The target was a response regulator from Gemmataceae, possibly a single domain of it, with the sequence: MARVLLIDDDPQIRTVCRLLLQCAGFTVTEASNGEEGLRVFGDQPAEVVLCDVFMPGQDGLELIRQLHRQFPEVRIIAMSGGAFAGSMDLLPVARRLGAAAILHKPFQVSEVLETIRRVLDTSTASR

The starting design was a 63-residue minibinder with the sequence: PSLFEENKRAILKTAKDFMKGLSDGEKKEQKKKVKELLKELAEEFGEEDYTDESLEKDIKQLN

Structure prediction before any mutation:
Amino acid sequence: MARVLLIDDDPQIRTVCRLLLQCAGFTVTEASNGEEGLRVFGDQPAEVVLCDVFMPGQDGLELIRQLHRQFPEVRIIAMSGGAFAGSMDLLPVARRLGAAAILHKPFQVSEVLETIRRVLDTSTASR
Amino acid sequence: PSLFEENKRAILKTAKDFMKGLSDGEKKEQKKKVKELLKELAEEFGEEDYTDESLEKDIKQLN
């Protein structure tokens, strides 16, 4: 079963998502910021990275760009909450930088699982 | 329903669906894993009232 790396500064989001994915048979690793995420990825490469683009003190978009350039087969799911970003939606930028899918916060936890399955199972014929 | 209850339901539903394709031995191992995961969920949400009895009732839903 695939490995998923969760990069989000909110520990409740990480714990809930990890528990859900583990129940579905995924192997899960975690990071609370982009720098830790890159270290964890280097130690245990993942097939899917779920990354919050608005982590304090971190450029989540730069993380997406680095991962996509260096590991083009990795599926990146970008997440964003509108309230922290004000009126700016950075998910279209994340898409252009190589994110395979987008999740807008707030989202239901089941939506995370559906999105991961989609990016792993889909040959995206439209691309 | 509380955030704990909503997330618990999602975890239990996910585990039940995943277990449908497992052998009897694999189901036993998955139930053990889910039991530990629900304890961790309760700790994360500060659910001190989530007793061993409640946990066993929830795990029984996976049968």

All structures and binding effects described here were predicted by computation, and none was measured.

In the first round, the binder carrying T14I was predicted to underperform the starting design in binding the target. T14, on the binder's first helix, had rested against target L20, C23 and A24. Isoleucine might seem suited to such nonpolar neighbours, but the variant could not be placed reliably on the target. Its extra bulk may have been hard to accommodate. The starting design remained the current lead.

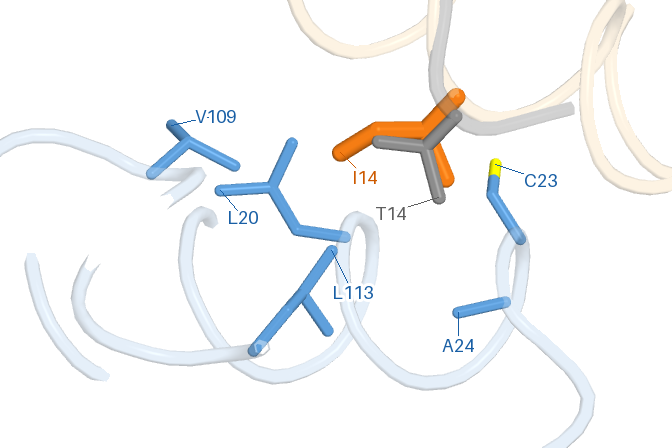
T14I is shown with target L20, C23, A24, V109 and L113, with the old side chain in gray, the new one in orange and the target's residues in blue. Each close-up shows one of several predicted models, with close polar atoms joined by dashes; the text counts only contacts that most of the models share.

Under N7F, the computed affinity moved downward. Binder N7, near the start of the first helix, had touched target V16. A phenyl ring could in principle have covered more of that valine, but no dependable structure of the complex emerged to explain the loss. N7 was kept.

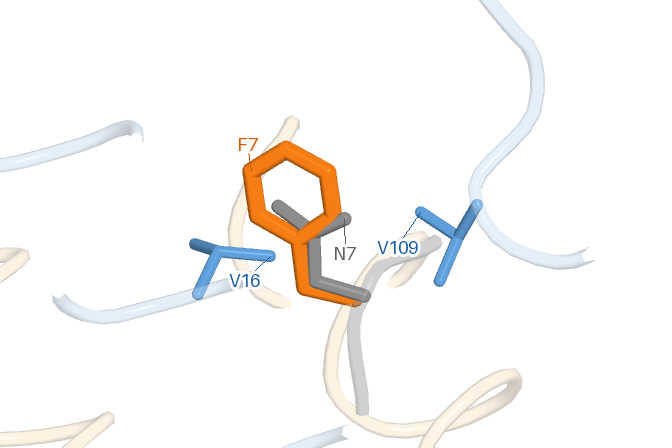
N7F is shown with target V16 and V109.

With E40Y, the binder was expected to bind far less avidly. E40, on its second helix, had formed a salt bridge with target R18. Tyrosine has no negative charge to offer arginine, so the missing charge pair was a likely cause, although the variant's position on the target was uncertain. The change was dropped.

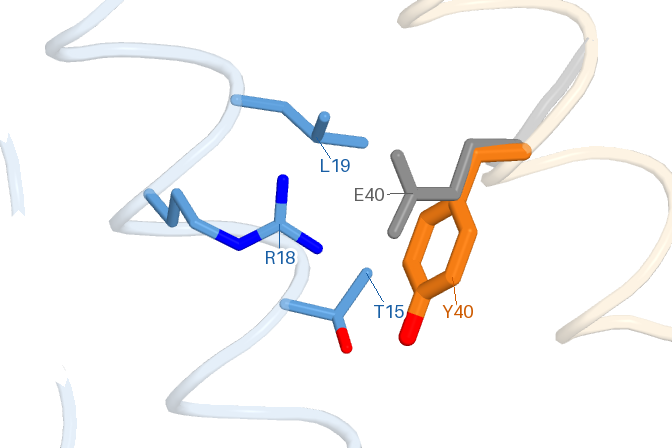
E40Y is laid onto the earlier design's pose, beside target T15, R18 and L19.

Applied to the current lead, F45Y was predicted to be detrimental to binding. The ring of F45, on the binder's second helix, had lain against target Q12 and V16. Tyrosine adds a hydroxyl that is costly to bury without a partner, but there was no trustworthy model against which to check this explanation. F45 stayed.

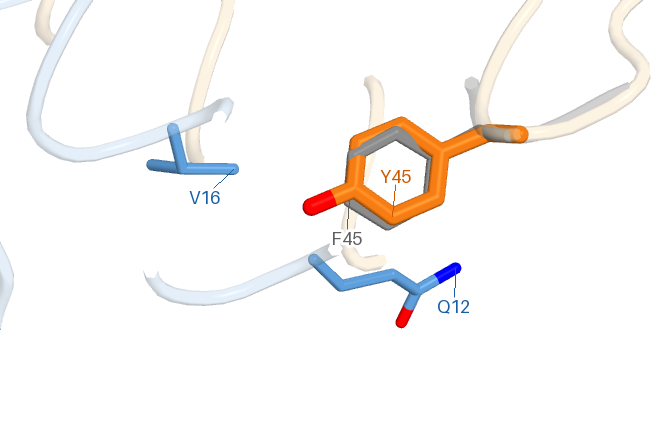
F45Y is laid onto the earlier design's pose, beside target Q12 and V16.

The binder with F18V/L37V/E44Q was predicted to bind more avidly than the current lead. On its first helix, F18 had covered target A24 and G25, whereas V18 only grazed C23 and A24. On its second, V37 kept leucine's contact with target L19 and added C23, while the neutral Q44 touched target T15 where E44 had touched Q12 and T15. Elsewhere, binder I11 lost target L19, and binder T14 and A15 stopped packing against target C23.

The gain thus came despite lost contacts, perhaps because the helices seated differently, and it could not be assigned to any single change. All three were carried forward.

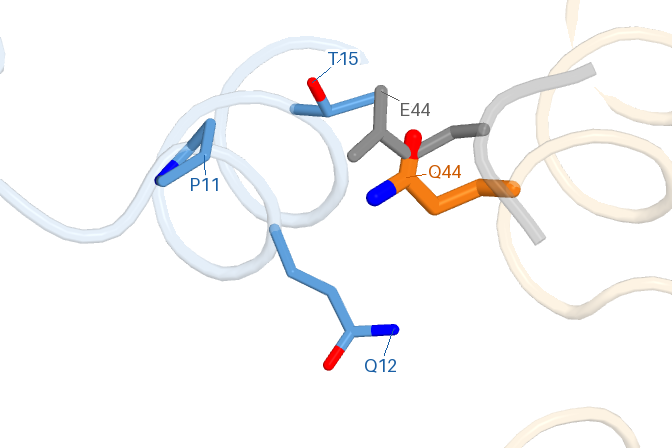
E44Q is shown with target P11, Q12 and T15.

The binder carrying V18Y outperformed this new lead in predicted binding. Where valine had scarcely reached target C23 and A24, tyrosine lay against A24 and the loop residues M1 and G25. A broad ring probably suited this spot because it could cover the backbone left exposed by alanine and glycine at the end of the target's helix. Binder N7 lost its contact with target V16, and binder K33 its hydrogen bond to the backbone of target Q22. Y18 joined the current lead.

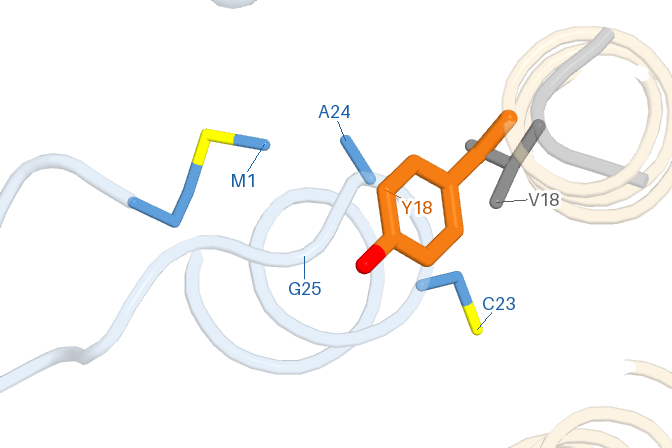
V18Y is shown with target M1, C23, A24 and G25.

Under V37L, the modelled affinity fell sharply. The restored leucine kept valine's contacts with target L19 and C23 and also reached Q22, but binder T14 lost target L113. The longer side chain may have propped the binder away from the surface, disturbing the other helix. This reversal isolated position 37 and showed that, with Y18 and Q44 present, the predictions strongly preferred valine, which was retained.

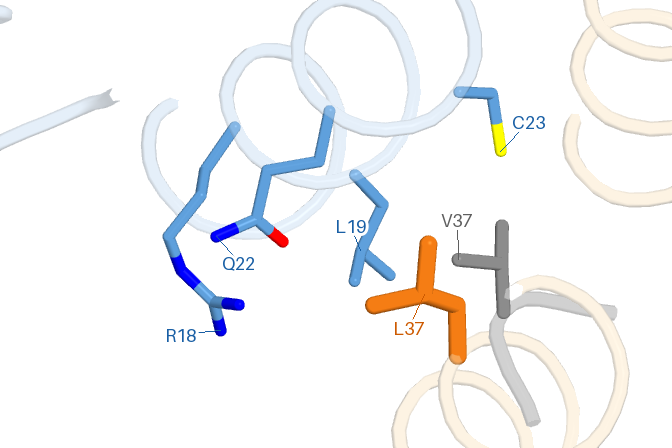
V37L is shown with target R18, L19, Q22 and C23.

With Y18P/V37Q/Q44E, the binder was expected to bind less avidly. P18 gave up the ring's contacts with target M1, A24 and G25 and merely brushed C23, while Q37 kept target L19 but lost C23. E44 added target P11 to its neighbours and formed hydrogen bonds with Q12 and T15. Binder N7 and F45 regained target V16 and Q12, respectively, binder I11 exchanged target L20 and C23 for L19, and binder T14 lost target L113.

A proline in a helix and a polar amide at a nonpolar site could each have outweighed the new hydrogen bonds, but the round did not separate their effects. None of the changes was kept.

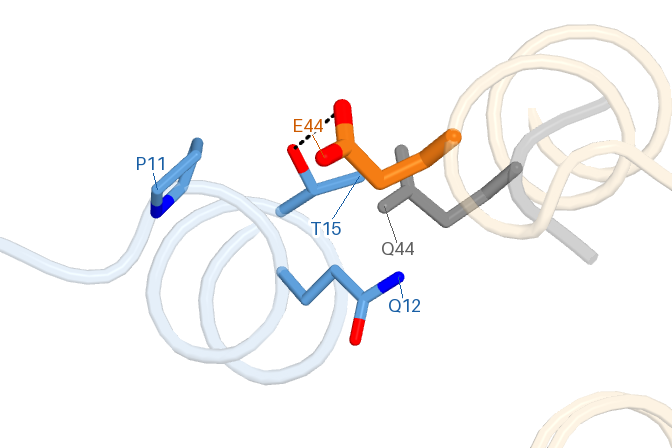
Q44E is shown with target P11, Q12 and T15.

Applied together, I11M/Q30K/Q44N were predicted to be roughly neutral for binding. On the binder's first helix, M11 extended isoleucine's contacts with target L20 and C23 to include V16 and L19. On the second, K30 kept glutamine's hydrogen bond to the backbone of target C23, packed against that residue and also bonded to the backbone of Q22. The shorter N44 touched only target T15, whereas Q44 in the current lead also reached Q12. The changes might have been individually neutral or might have cancelled out, and the current lead stood.

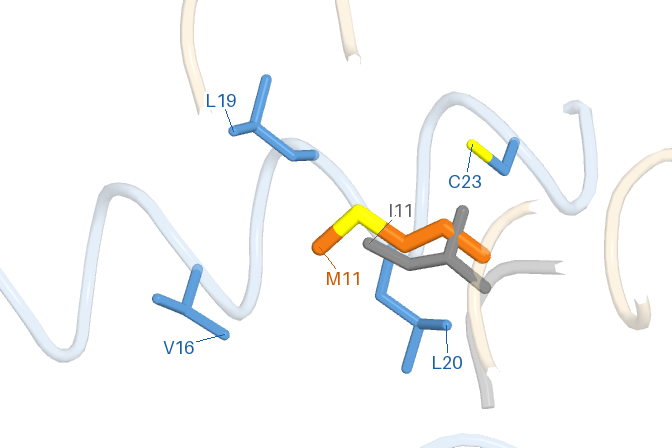
I11M is shown with target V16, L19, L20 and C23.

The binder carrying Q44P fell short of the current lead in predicted binding. Glutamine had lain against target Q12 and T15, but proline made only glancing contact with Q12. Binder N7 gained target V16, while binder Y18 lost target M1. Proline cannot donate a backbone hydrogen bond and may have distorted the second helix. It was not adopted.

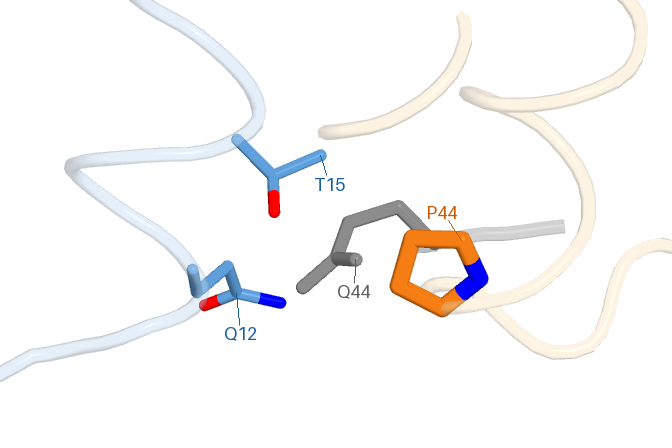
Q44P is shown with target Q12 and T15.

Under K33Y, the computed affinity dropped steeply. K33, on the binder's second helix, had leaned on target Q22, and tyrosine added a hydrogen bond to Q22 and contact with C23. Binder N7 and F45 also gained target V16 and Q12, respectively. However, binder I11, T14 and Y18 lost target C23, L113 and M1, in that order. The ring appeared to gain local contacts at the expense of the first helix's packing, and K33 was retained.

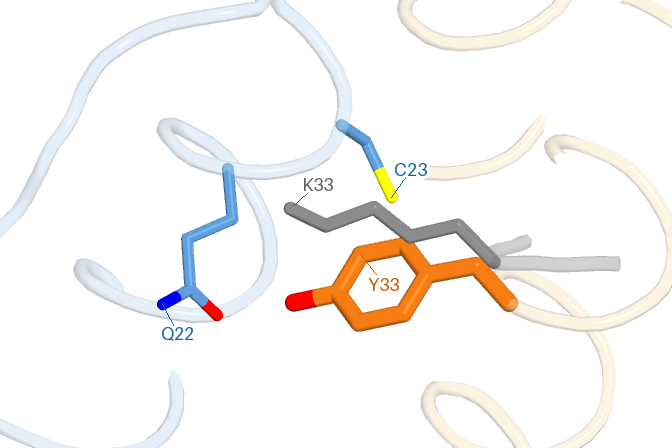
K33Y is shown with target Q22 and C23.

With I11T, the binder was expected to bind much less avidly. Binder I11 had sat against target L20 and C23. No reliable arrangement was found for the variant, but a smaller, more polar side chain would plausibly have covered this hydrophobic patch poorly. The change was discarded.

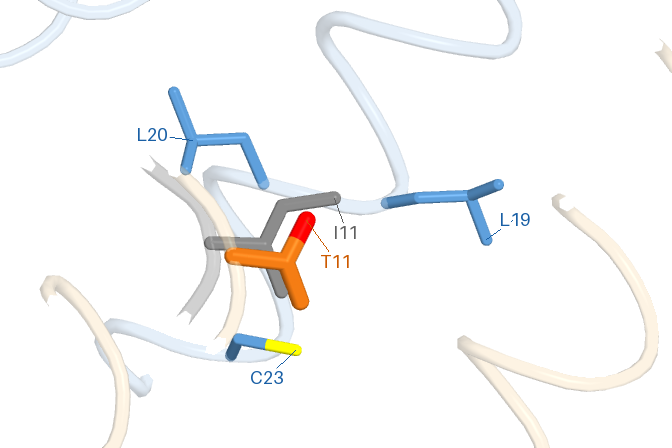
I11T is shown with target L19, L20 and C23.

Applied alone, I11M was predicted to be beneficial for binding. Methionine again kept target L20 and C23 while adding V16 and L19, probably because its long, flexible, nonpolar chain could stretch across neighbouring turns of the target's helix. Binder Q30 gained a hydrogen bond to the backbone of target Q22, and binder Q44 lost target Q12.

Since I11M/Q30K/Q44N had been about neutral on the same lead, Q30K and Q44N, singly or together, had apparently offset methionine's benefit. M11 was carried forward.

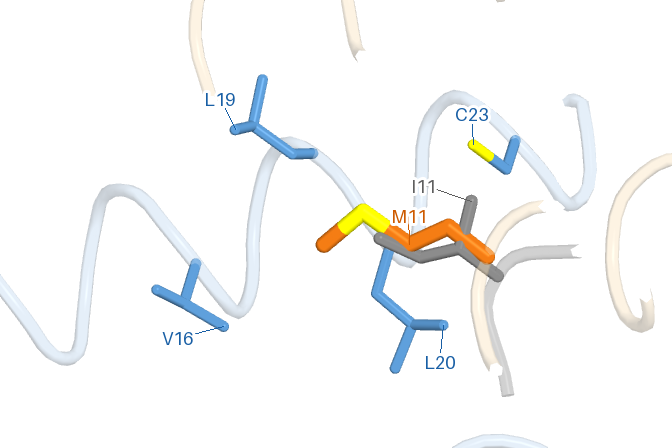
I11M is shown beside target V16, L19, L20 and C23.

The binder with A15K was predicted to bind far less avidly than the current lead. A15, on its first helix, had only just touched target C23, yet a light contact need not mean spare room. Lysine may have crowded the interface or placed a charge against nonpolar surface, although the modelled complex was too uncertain to tell. A15 was kept.

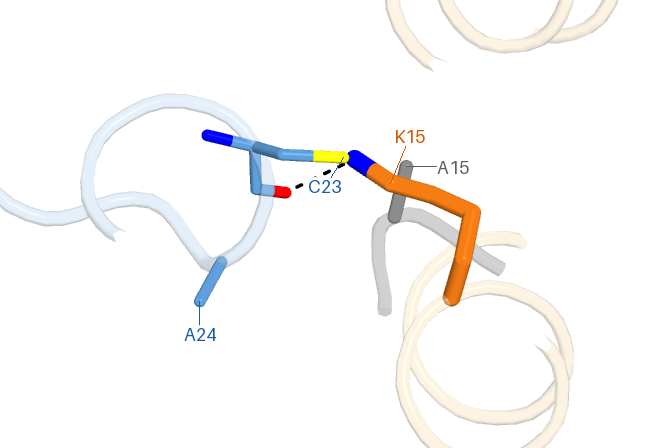
A15K is shown with target C23 and A24.

The binder carrying L41V underperformed the current lead in computed binding. L41, on its second helix, had packed against target L19, which valine hardly reached. The shortening favored at position 37 thus seemed to leave a gap one helical turn away, and leucine stayed.

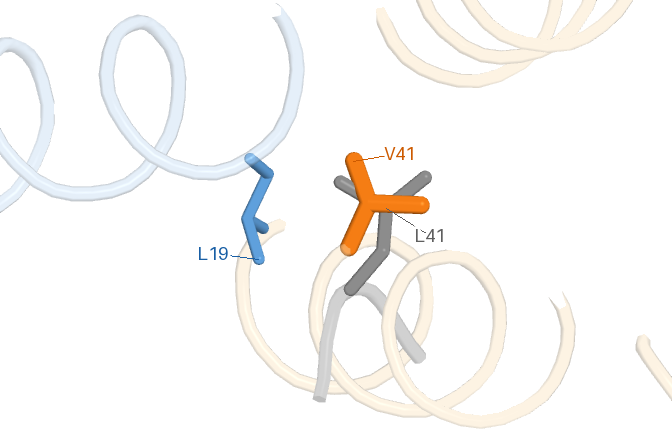
L41V is shown with target L19.

Under V37Y, the predicted affinity moved far downward. Valine had fitted against target L19 and C23, whereas tyrosine met L19, L20 and V109 as the binder shifted on the target. Binder N7 and M11 gained contact with target V109, and N7 also hydrogen-bonded to its backbone. However, binder M11 lost target L19, and binder T14 lost target L20 and C23. As with leucine, extra bulk at position 37 seemed to unseat the first helix, and the change was rejected.

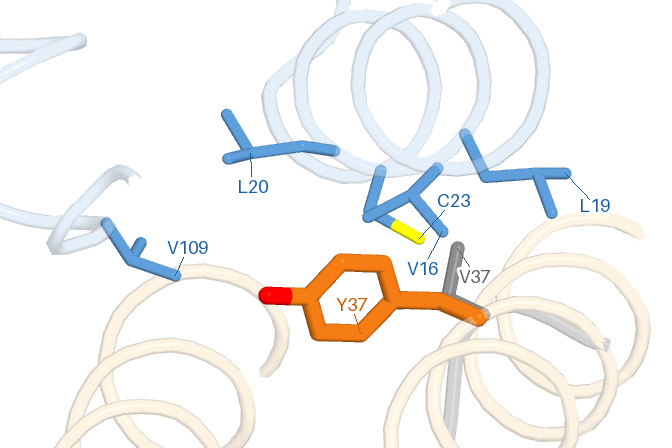
V37Y is shown with the old binder laid onto the new pose, beside target V16, L19, L20, C23 and V109.

The best design overall carried I11M/F18Y/L37V/E44Q. It had a confidently modelled interface and was predicted to bind far better than the starting design. Its sequence was: PSLFEENKRAMLKTAKDYMKGLSDGEKKEQKKKVKEVLKELAEQFGEEDYTDESLEKDIKQLN

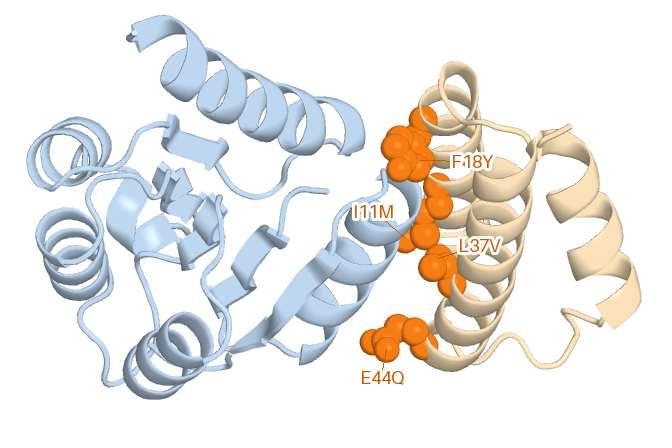
The whole final complex is shown with the target in pale blue, the binder in pale orange and the side chains that differ from the start as orange spheres.

The predictions favored a binder whose helices closely covered the nonpolar stretch of target V16, L19, L20, C23 and A24. On the binder's first helix, this meant a flexible hydrophobic M11 across the patch, a modest T14 reaching target L113, a small A15, and an aromatic Y18 over target M1, A24 and G25. On the second, it meant a compact V37 and a longer L41 against target L19, an acidic E40 paired with target R18, and a nonpolar F45 ring on target V16. Binder Q30 bonded to the target's backbone at Q22 and C23, and binder Q44 rested on target T15, although neither was shown to be the best choice for its position.

The predictions disfavored larger side chains at binder positions 14, 15 and 37, aromatic rings at 7 and 33, a small polar residue at 11, tyrosine at 40 or 45, a shorter side chain at 41 and proline at 44. Added local contacts did not by themselves improve predicted binding, and they were a poor trade when the first helix lost packing to bulkier residues on the second.